# A nanobody against a dirigent protein from Parmeliaceae

The surface that the nanobody covered on this dirigent protein from Parmeliaceae was made mostly of loops, with exposed arginines lying beside prolines.

Target: MYPHLVLVLATLLWLPFHPLTTTALAVARHGPIATASNQTQGKSNLKLTPSAGFPNKTLAPSRNFISYHVPHSPTTLQFHSFGSSIPVDELLQTVALAVGVIFKYISKGEGRTPIATGVFVFTHEFLNHDAIEIIVGDFREIGRPMTYHALFDVVRGVGEFMIMPGRKTQEVEFEAEIQGLGYVGTGHVDYKPAEVSTS

Starting nanobody: QVQLVESGGGLVQAGGSLRLSCAASGFTNNDYDTWWYRQAPGKEREWVAAIIGYNGSTWYADSVKGRFTISRDNAKNTVYLQMNSLKPEDTAVYYCNVEDYIDDQPRPYYWGQGTQVTVSA

Predicted complex (target, then binder):
Amino acid sequence: MYPHLVLVLATLLWLPFHPLTTTALAVARHGPIATASNQTQGKSNLKLTPSAGFPNKTLAPSRNFISYHVPHSPTTLQFHSFGSSIPVDELLQTVALAVGVIFKYISKGEGRTPIATGVFVFTHEFLNHDAIEIIVGDFREIGRPMTYHALFDVVRGVGEFMIMPGRKTQEVEFEAEIQGLGYVGTGHVDYKPAEVSTS
Amino acid sequence: QVQLVESGGGLVQAGGSLRLSCAASGFTNNDYDTWWYRQAPGKEREWVAAIIGYNGSTWYADSVKGRFTISRDNAKNTVYLQMNSLKPEDTAVYYCNVEDYIDDQPRPYYWGQGTQVTVSA
């Protein structure tokens, strides 16, 4: 049982200012799929994508890095390339939903197994048509595949970092390191405010 | 004090087979995961295969699927990597890594010394 998951989810569920929105955003061949124009209650979209085409890159040496050790794990996140601000309630709701989806794999006993496809893509579109996407890909070509336990630690760690005192919720890139293994993956959080979406 | 010893490497012609072994000692139970890696000269280390101790599931890198098979003999605390249809591109030092768990936390700290596999054209 992950006691910190219960605390994180309870904290995130007390931010009710943004209704969930609906979209079916599947990332295939690095392109978005047109979203439905229906304004029903918000929806989340999970896609497990093959790692082909996911960037297998190292950290840029000149970038400003912020290290965050994810509590109760061997995982450290190296945050860099900070971008646009994200509404805090939308980010936290998206993280909570993504963590919940990952936990379903863990609860089925798959926590120690590789992410089958190598790339986790989670997108949530809000009723106002804002969208947030969380992407995490493993370095299976030069490292090893990320397990669902490691993915859980990475995604919750992103959320926990963003709510630390003095932090802003914003677009970001990161790498994941595991003690004893080195870098195991990379990811980013992207924000697509409604005016960026065309209808 | 966990110790890992790889063995079974050698020289083989393309199309041949080898079986590597990773013998583990110092573990008190069979609830550990074994990962095989390889590193060719001048290249980064890469993952090859894994076997998950508690459920026996097996996983393979795309470059070796269908040619390599990982298995475990719990009585001998030994994991095997059967390598068939070997190619010159498989030439590397092969390492095993063992990940045990304490309080549901992975501990991927145990590495063998490696065994050389050379595949001639």

Residues are numbered sequentially along each chain, without an antibody numbering scheme. Structures and changes in binding alike were computed, not measured.

Target R112 formed salt bridges with binder D31 and D33 in CDR1, while binder I52, Y54 and Y101 packed against it. Target R144 paired with binder E99 and lay against W35, Y37 and W47. Binder W59 covered target T113, P114 and A116, and CDR3 reached target H72, P74, Q179 and G180.

In each round, a script applied edits to the best design so far, called the parent.

## Round 1: I52Y and Y101F

The predicted effect of I52Y in CDR2 with Y101F in CDR3 was strongly negative. Both original side chains had packed against target R112, and I52 also against T113. The variant could not be placed with confidence. A bulky ring at 52 may have crowded the loop, though the hydroxyl lost at 101 could also have mattered.

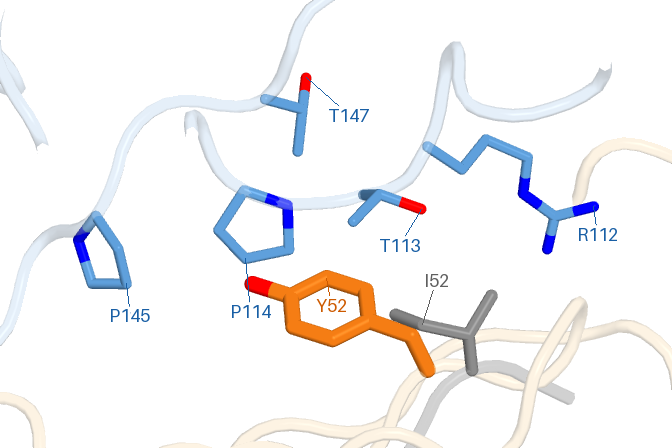
I52Y is shown near target R112, T113 and P114, with the old side chain gray, the new one orange and target residues blue. Each close-up shows one of several predicted models, with close polar atoms joined by dashes; the text counts only contacts that most of the models share.

## Round 2: G53E and Y54G

G53E and Y54G, both in CDR2, gave a better predicted binder, which became the parent. Binder Y54 had hydrogen-bonded to the backbone of target G109 and packed on G109 and R112; glycine kept no steady contact. E53 only grazed R112, as G53 had. Negative charge near the arginine or a freer loop may have helped, but the contacts did not explain the gain.

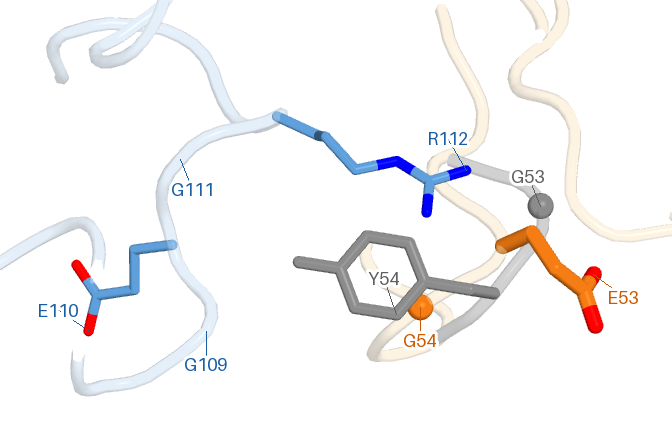
G53E and Y54G are shown beside target G109 through R112.

## Round 3: I52T and Q105R

With I52T in CDR2 and Q105R in CDR3, the nanobody was far less likely to bind, by the model. No reliable pose emerged. Threonine offered less nonpolar surface for the target's R112 loop, and arginine replaced a glutamine that had hydrogen-bonded to the backbone of target H72. Either change could have been responsible.

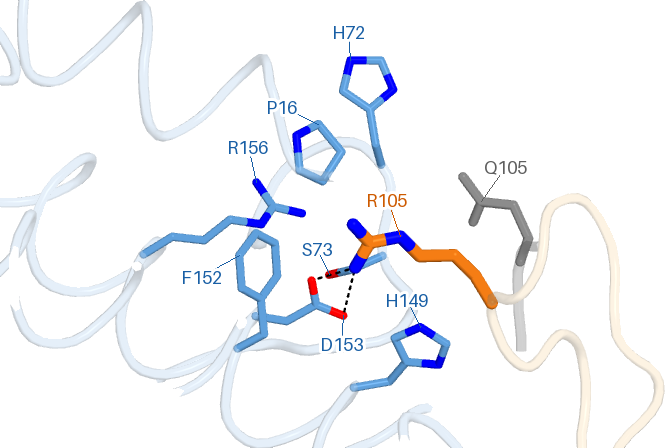
Q105R is shown with nearby target residues, including H72, S73, D153 and R156.

## Round 4: D33S and Y101W

D33S in CDR1 with Y101W in CDR3 was predicted to be highly deleterious. Both parent residues had touched target R112, and the variant's position was left uncertain. Serine could not reproduce the aspartate's salt bridge, a plausible cause, although this round could not separate that loss from the larger ring at 101.

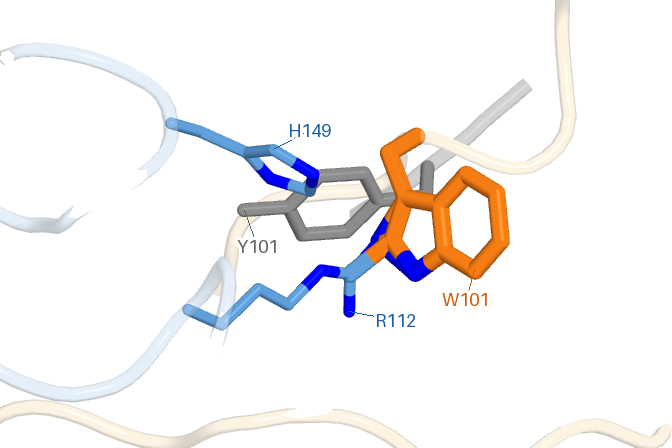
Y101W is shown beside target R112 and H149.

## Round 5: Q105L and Y109L

The CDR3 edits Q105L and Y109L were predicted to be beneficial and were carried forward. Binder L105 packed on target H72 and S73, replacing glutamine's hydrogen bond. L109 lay against target G180 and L181, whereas tyrosine had rested on Q179. Binder I52 also gained target P114, while W47 lost its backbone bond to target G143 and P108 lost L181. Leucine meeting leucine suggested a useful hydrophobic contact, but neither edit was tested alone.

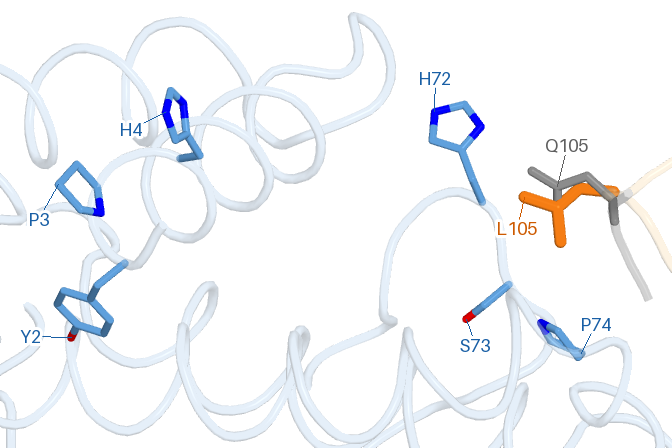
Q105L is shown with nearby target residues, including H72, S73 and P74.

## Round 6: D100L and R107G

D100L and R107G in CDR3 made binding more likely, by the model, and this variant became the parent. Position 100 had no steady target contact before or after, and glycine gave up the salt bridge from binder R107 to target D153. However, binder Y101 and P106 now packed on target H149, and W47 on R140. The loop may have settled in a way that outweighed the lost ion pair.

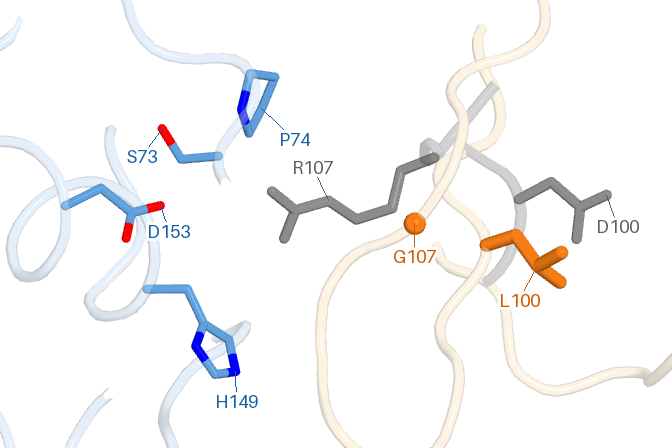
D100L and R107G are shown with target S73, P74, H149 and D153.

## Round 7: I52Q and L109I

I52Q in CDR2 and L109I in CDR3 produced a much poorer predicted binder. Q52 kept target R112 but lost P114, and I109 kept L181 but lost G180. Binder W47 and N55 lost hydrogen bonds to target E141 and T113, W59 slid from A116 toward T113, and P106 gained P74. A polar amide probably suited the proline surface poorly, and isoleucine's earlier branch may have fitted less well than leucine.

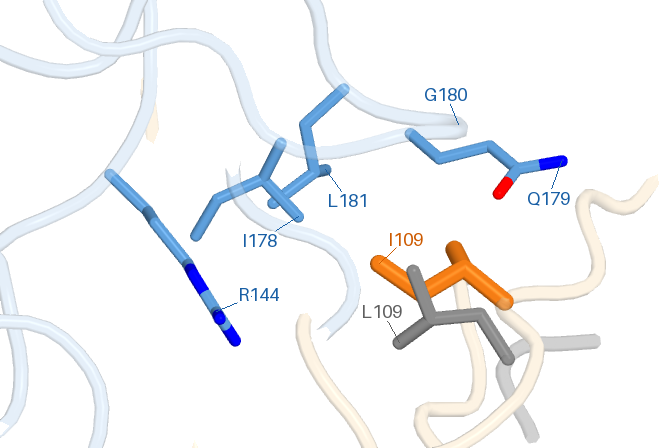
L109I is shown beside target R144 and I178 through L181.

## Round 8: D33M and P106L

The predicted effect of D33M in CDR1 with P106L in CDR3 was severely negative. The model found no dependable arrangement for the complex. Methionine removed a charge that had paired with target R112, as serine had in round 4, while leucine replaced the rigid proline lying on target H149.

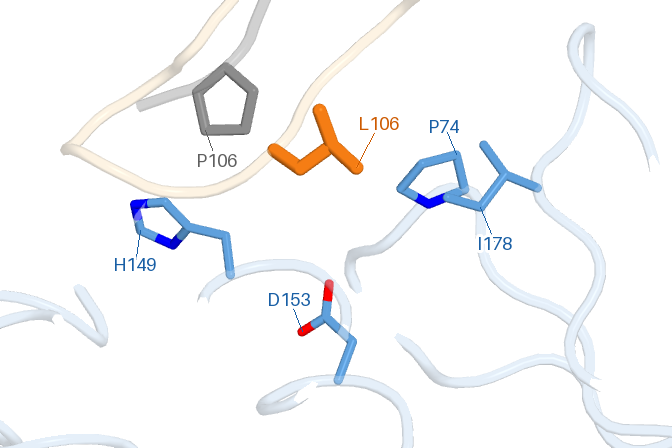
P106L is shown with target P74, H149, D153 and I178.

## Round 9: D103I and L109A

D103I and L109A, both in CDR3, were predicted to be strongly deleterious. Position 103 made no lasting target contact in either form, whereas alanine at 109 lost target G180 and L181, presumably being too short. The pose shifted: binder Y101 and D104 left target H149, and the backbone bond from W47 moved from target E141 to G143.

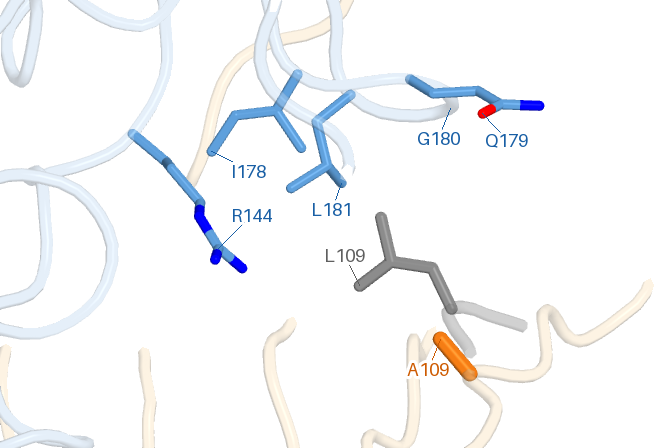
L109A is shown beside target R144 and I178 through L181.

## Round 10: E99Q and L105M

The CDR3 pair E99Q and L105M left the nanobody much less likely to bind, by the model. The salt bridge from binder 99 to target R144 became a hydrogen bond, and M105 lost leucine's marginal touch on target H149. Binder Y101 also left H149, while Y37 gained G143. Since glutamine is nearly the size of glutamate, the missing charge was the likelier explanation.

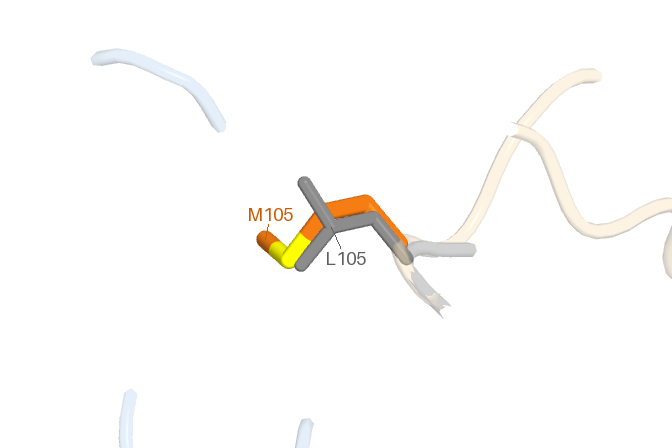
L105M is shown with the old binder laid onto the new pose and no target residue near enough to draw.

## Round 11: W59S and Y101E

W59S in CDR2 with Y101E in CDR3 yielded a far poorer predicted binder. Binder W59 had covered target P114 and A116, and Y101 had packed on R112 and H149. Without these rings, no trustworthy pose was found. A new negative charge near R112 apparently could not make up for the lost aromatic surface.

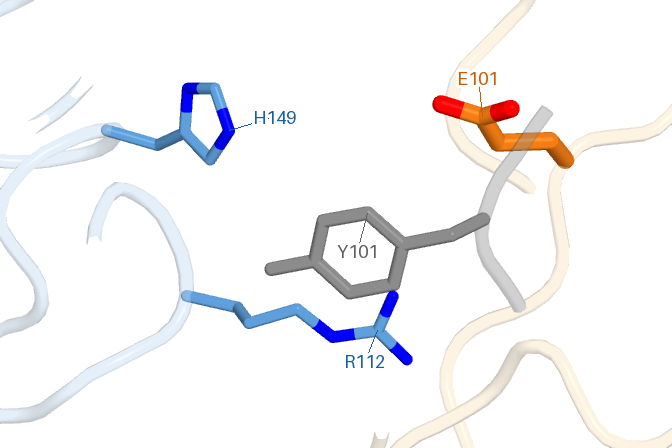
Y101E is shown near target R112 and H149, with the variant laid onto the parent's pose.

## Round 12: D31W and I52D

For D31W in CDR1 and I52D in CDR2, the predicted effect was sharply negative. The placement became uncertain. Tryptophan removed a carboxylate paired with target R112, and aspartate put one where isoleucine had packed on R112 and P114. The net charge was unchanged, suggesting that the location of charge and nonpolar surface mattered.

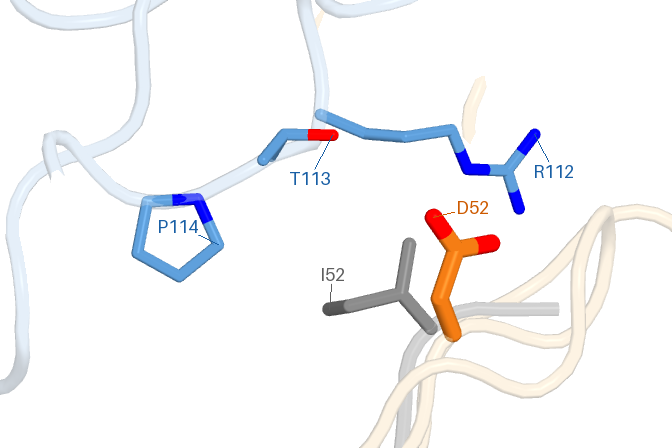
I52D is shown near target R112, T113 and P114, with the variant laid onto the parent's pose.

## Round 13: P106Q and L109D

In CDR3, P106Q with L109D was predicted to be very deleterious. Neither new residue held a steady contact, so packing on target H149, G180 and L181 was lost. Binder Y101 also left H149, and R45 and W47 lost hydrogen bonds to the target backbone at L181 and E141. Polar side chains seemed ill suited to these packing sites.

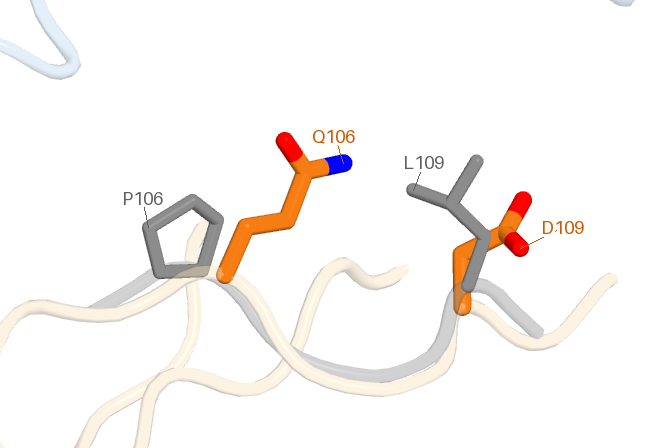
P106Q and L109D are shown with the old binder laid onto the new pose and no target residue near enough to draw.

## Round 14: D31S and Y101W

D31S in CDR1 with Y101W in CDR3 was predicted to be about neutral, and the parent was retained. S31 hydrogen-bonded to target R112 in place of the salt bridge, while binder E53 formed a new one, perhaps compensating. W101 packed on R112 and H149 as tyrosine had, though binder D104 lost its backbone bond to H149. Tolerance of tryptophan here pointed to D33S as the likelier problem in round 4.

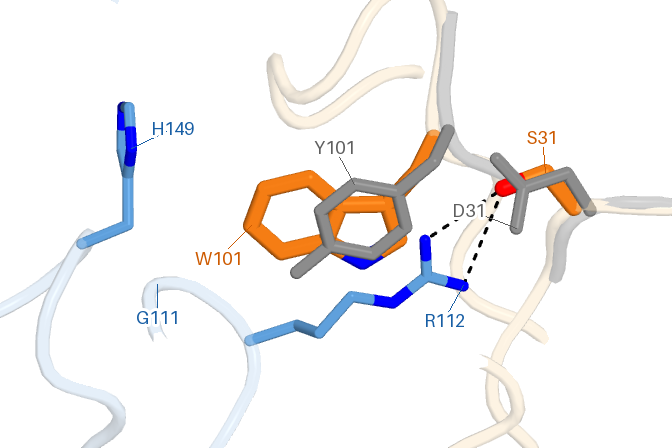
D31S and Y101W are shown with target G111, R112 and H149.

## Round 15: D33Y and W35Y

Binding became far less likely, by the model, with the CDR1 edits D33Y and W35Y. No convincing pose remained. Binder 33 again lost the charge facing target R112, and a smaller ring replaced the tryptophan that had spanned target R144, P145 and T147.

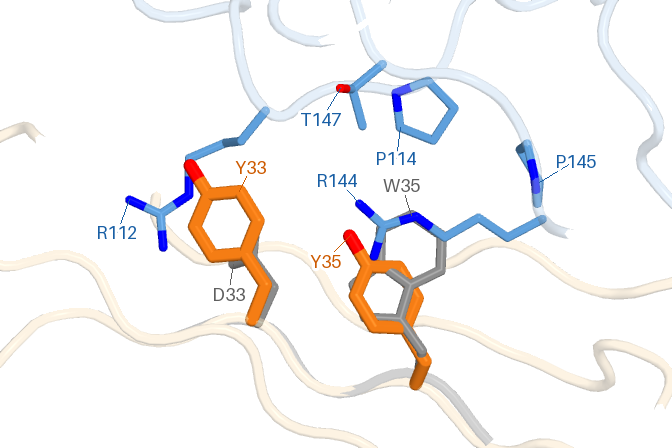
D33Y and W35Y are shown near target R112, R144, P145 and T147, with the variant laid onto the parent's pose.

## Round 16: L105Q and G107P

L105Q and G107P in CDR3 made a much poorer predicted binder. The variant could not be reliably positioned, which the old contacts did not explain: L105 had only brushed target H149, and G107 had no steady partner. Glutamine at 105 had been compatible with earlier poses, so a second proline next to P106 may have distorted the loop.

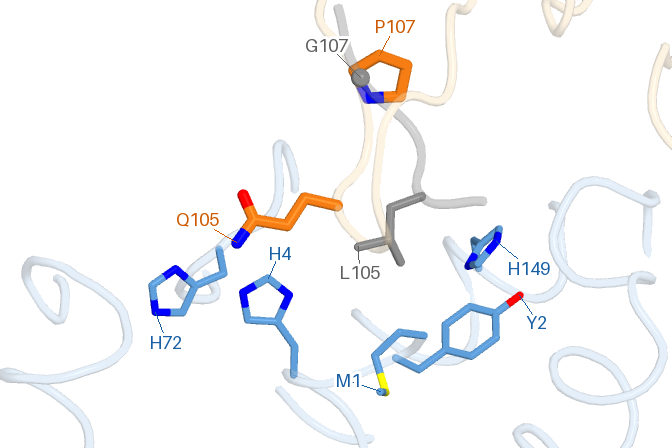
L105Q and G107P are shown near target H4, H72 and H149, with the variant laid onto the parent's pose.

## Round 17: Y32D and L109F

Y32D in CDR1 with L109F in CDR3 had a strongly negative predicted effect. Position 32 only skimmed target R112 in either form, and F109 kept target L181 but lost G180. This small change in contacts did not account for so large a drop; the ring may have fitted poorly, or Y32 may have supported CDR1.

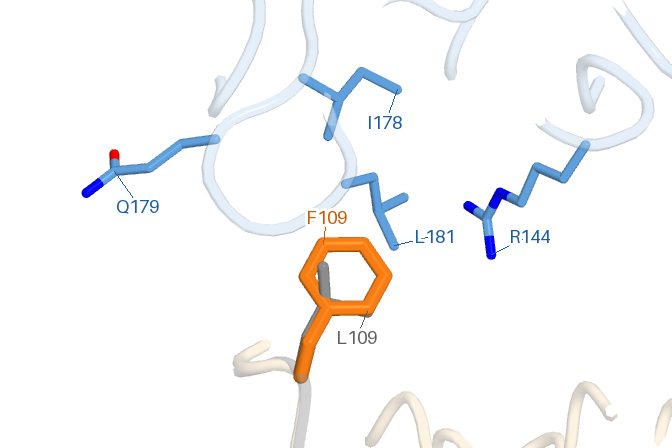
L109F is shown near target R144, I178, Q179 and L181, with the old binder laid onto the new pose.

## What the target wants from a binder

The best design came from round 6 and carried G53E, Y54G, D100L, Q105L, R107G and Y109L. It was a far better predicted binder than the start, with a confidently modelled interface.

Final nanobody: QVQLVESGGGLVQAGGSLRLSCAASGFTNNDYDTWWYRQAPGKEREWVAAIIEGNGSTWYADSVKGRFTISRDNAKNTVYLQMNSLKPEDTAVYYCNVELYIDDLPGPLYWGQGTQVTVSA

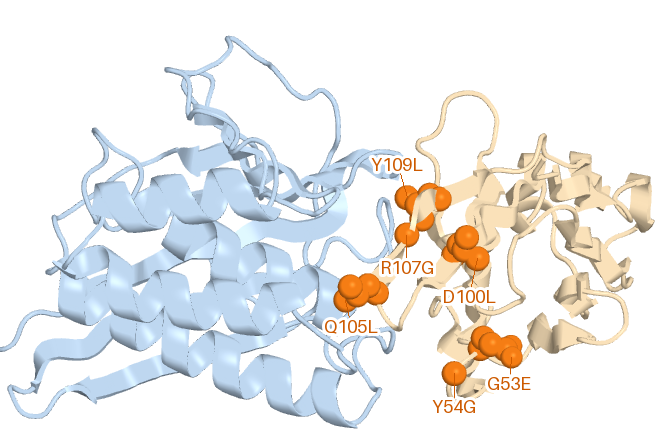
The whole final complex is shown with the target pale blue, the binder pale orange and side chains that differ from the start as orange spheres.

Because edits came in pairs, preferences at single positions remain inferences. The predictions favored acidic residues facing the target's arginines: binder D33 against R112 and E99 against R144. D31 was replaceable by serine in a variant where E53 paired with R112.

Around these charges, the predictions favored nonpolar and aromatic packing: binder I52 on target R112 and P114, W59 on P114 and A116, W35 and W47 on R144 and P145, and tyrosine or tryptophan at 101 between R112 and H149. They also favored P106 on H149 and leucine at 109 on G180 and L181. Framework Y37, R45, W47 and W111 added hydrogen bonds to the target backbone.

The changes to avoid, by the model, were neutralizing 33 or 99, shrinking the aromatic residues at 35 and 59, replacing I52, P106 or L109, and putting proline at 107. The contacts made by binder Y54 and R107 appeared dispensable, since both became glycine in better predicted binders.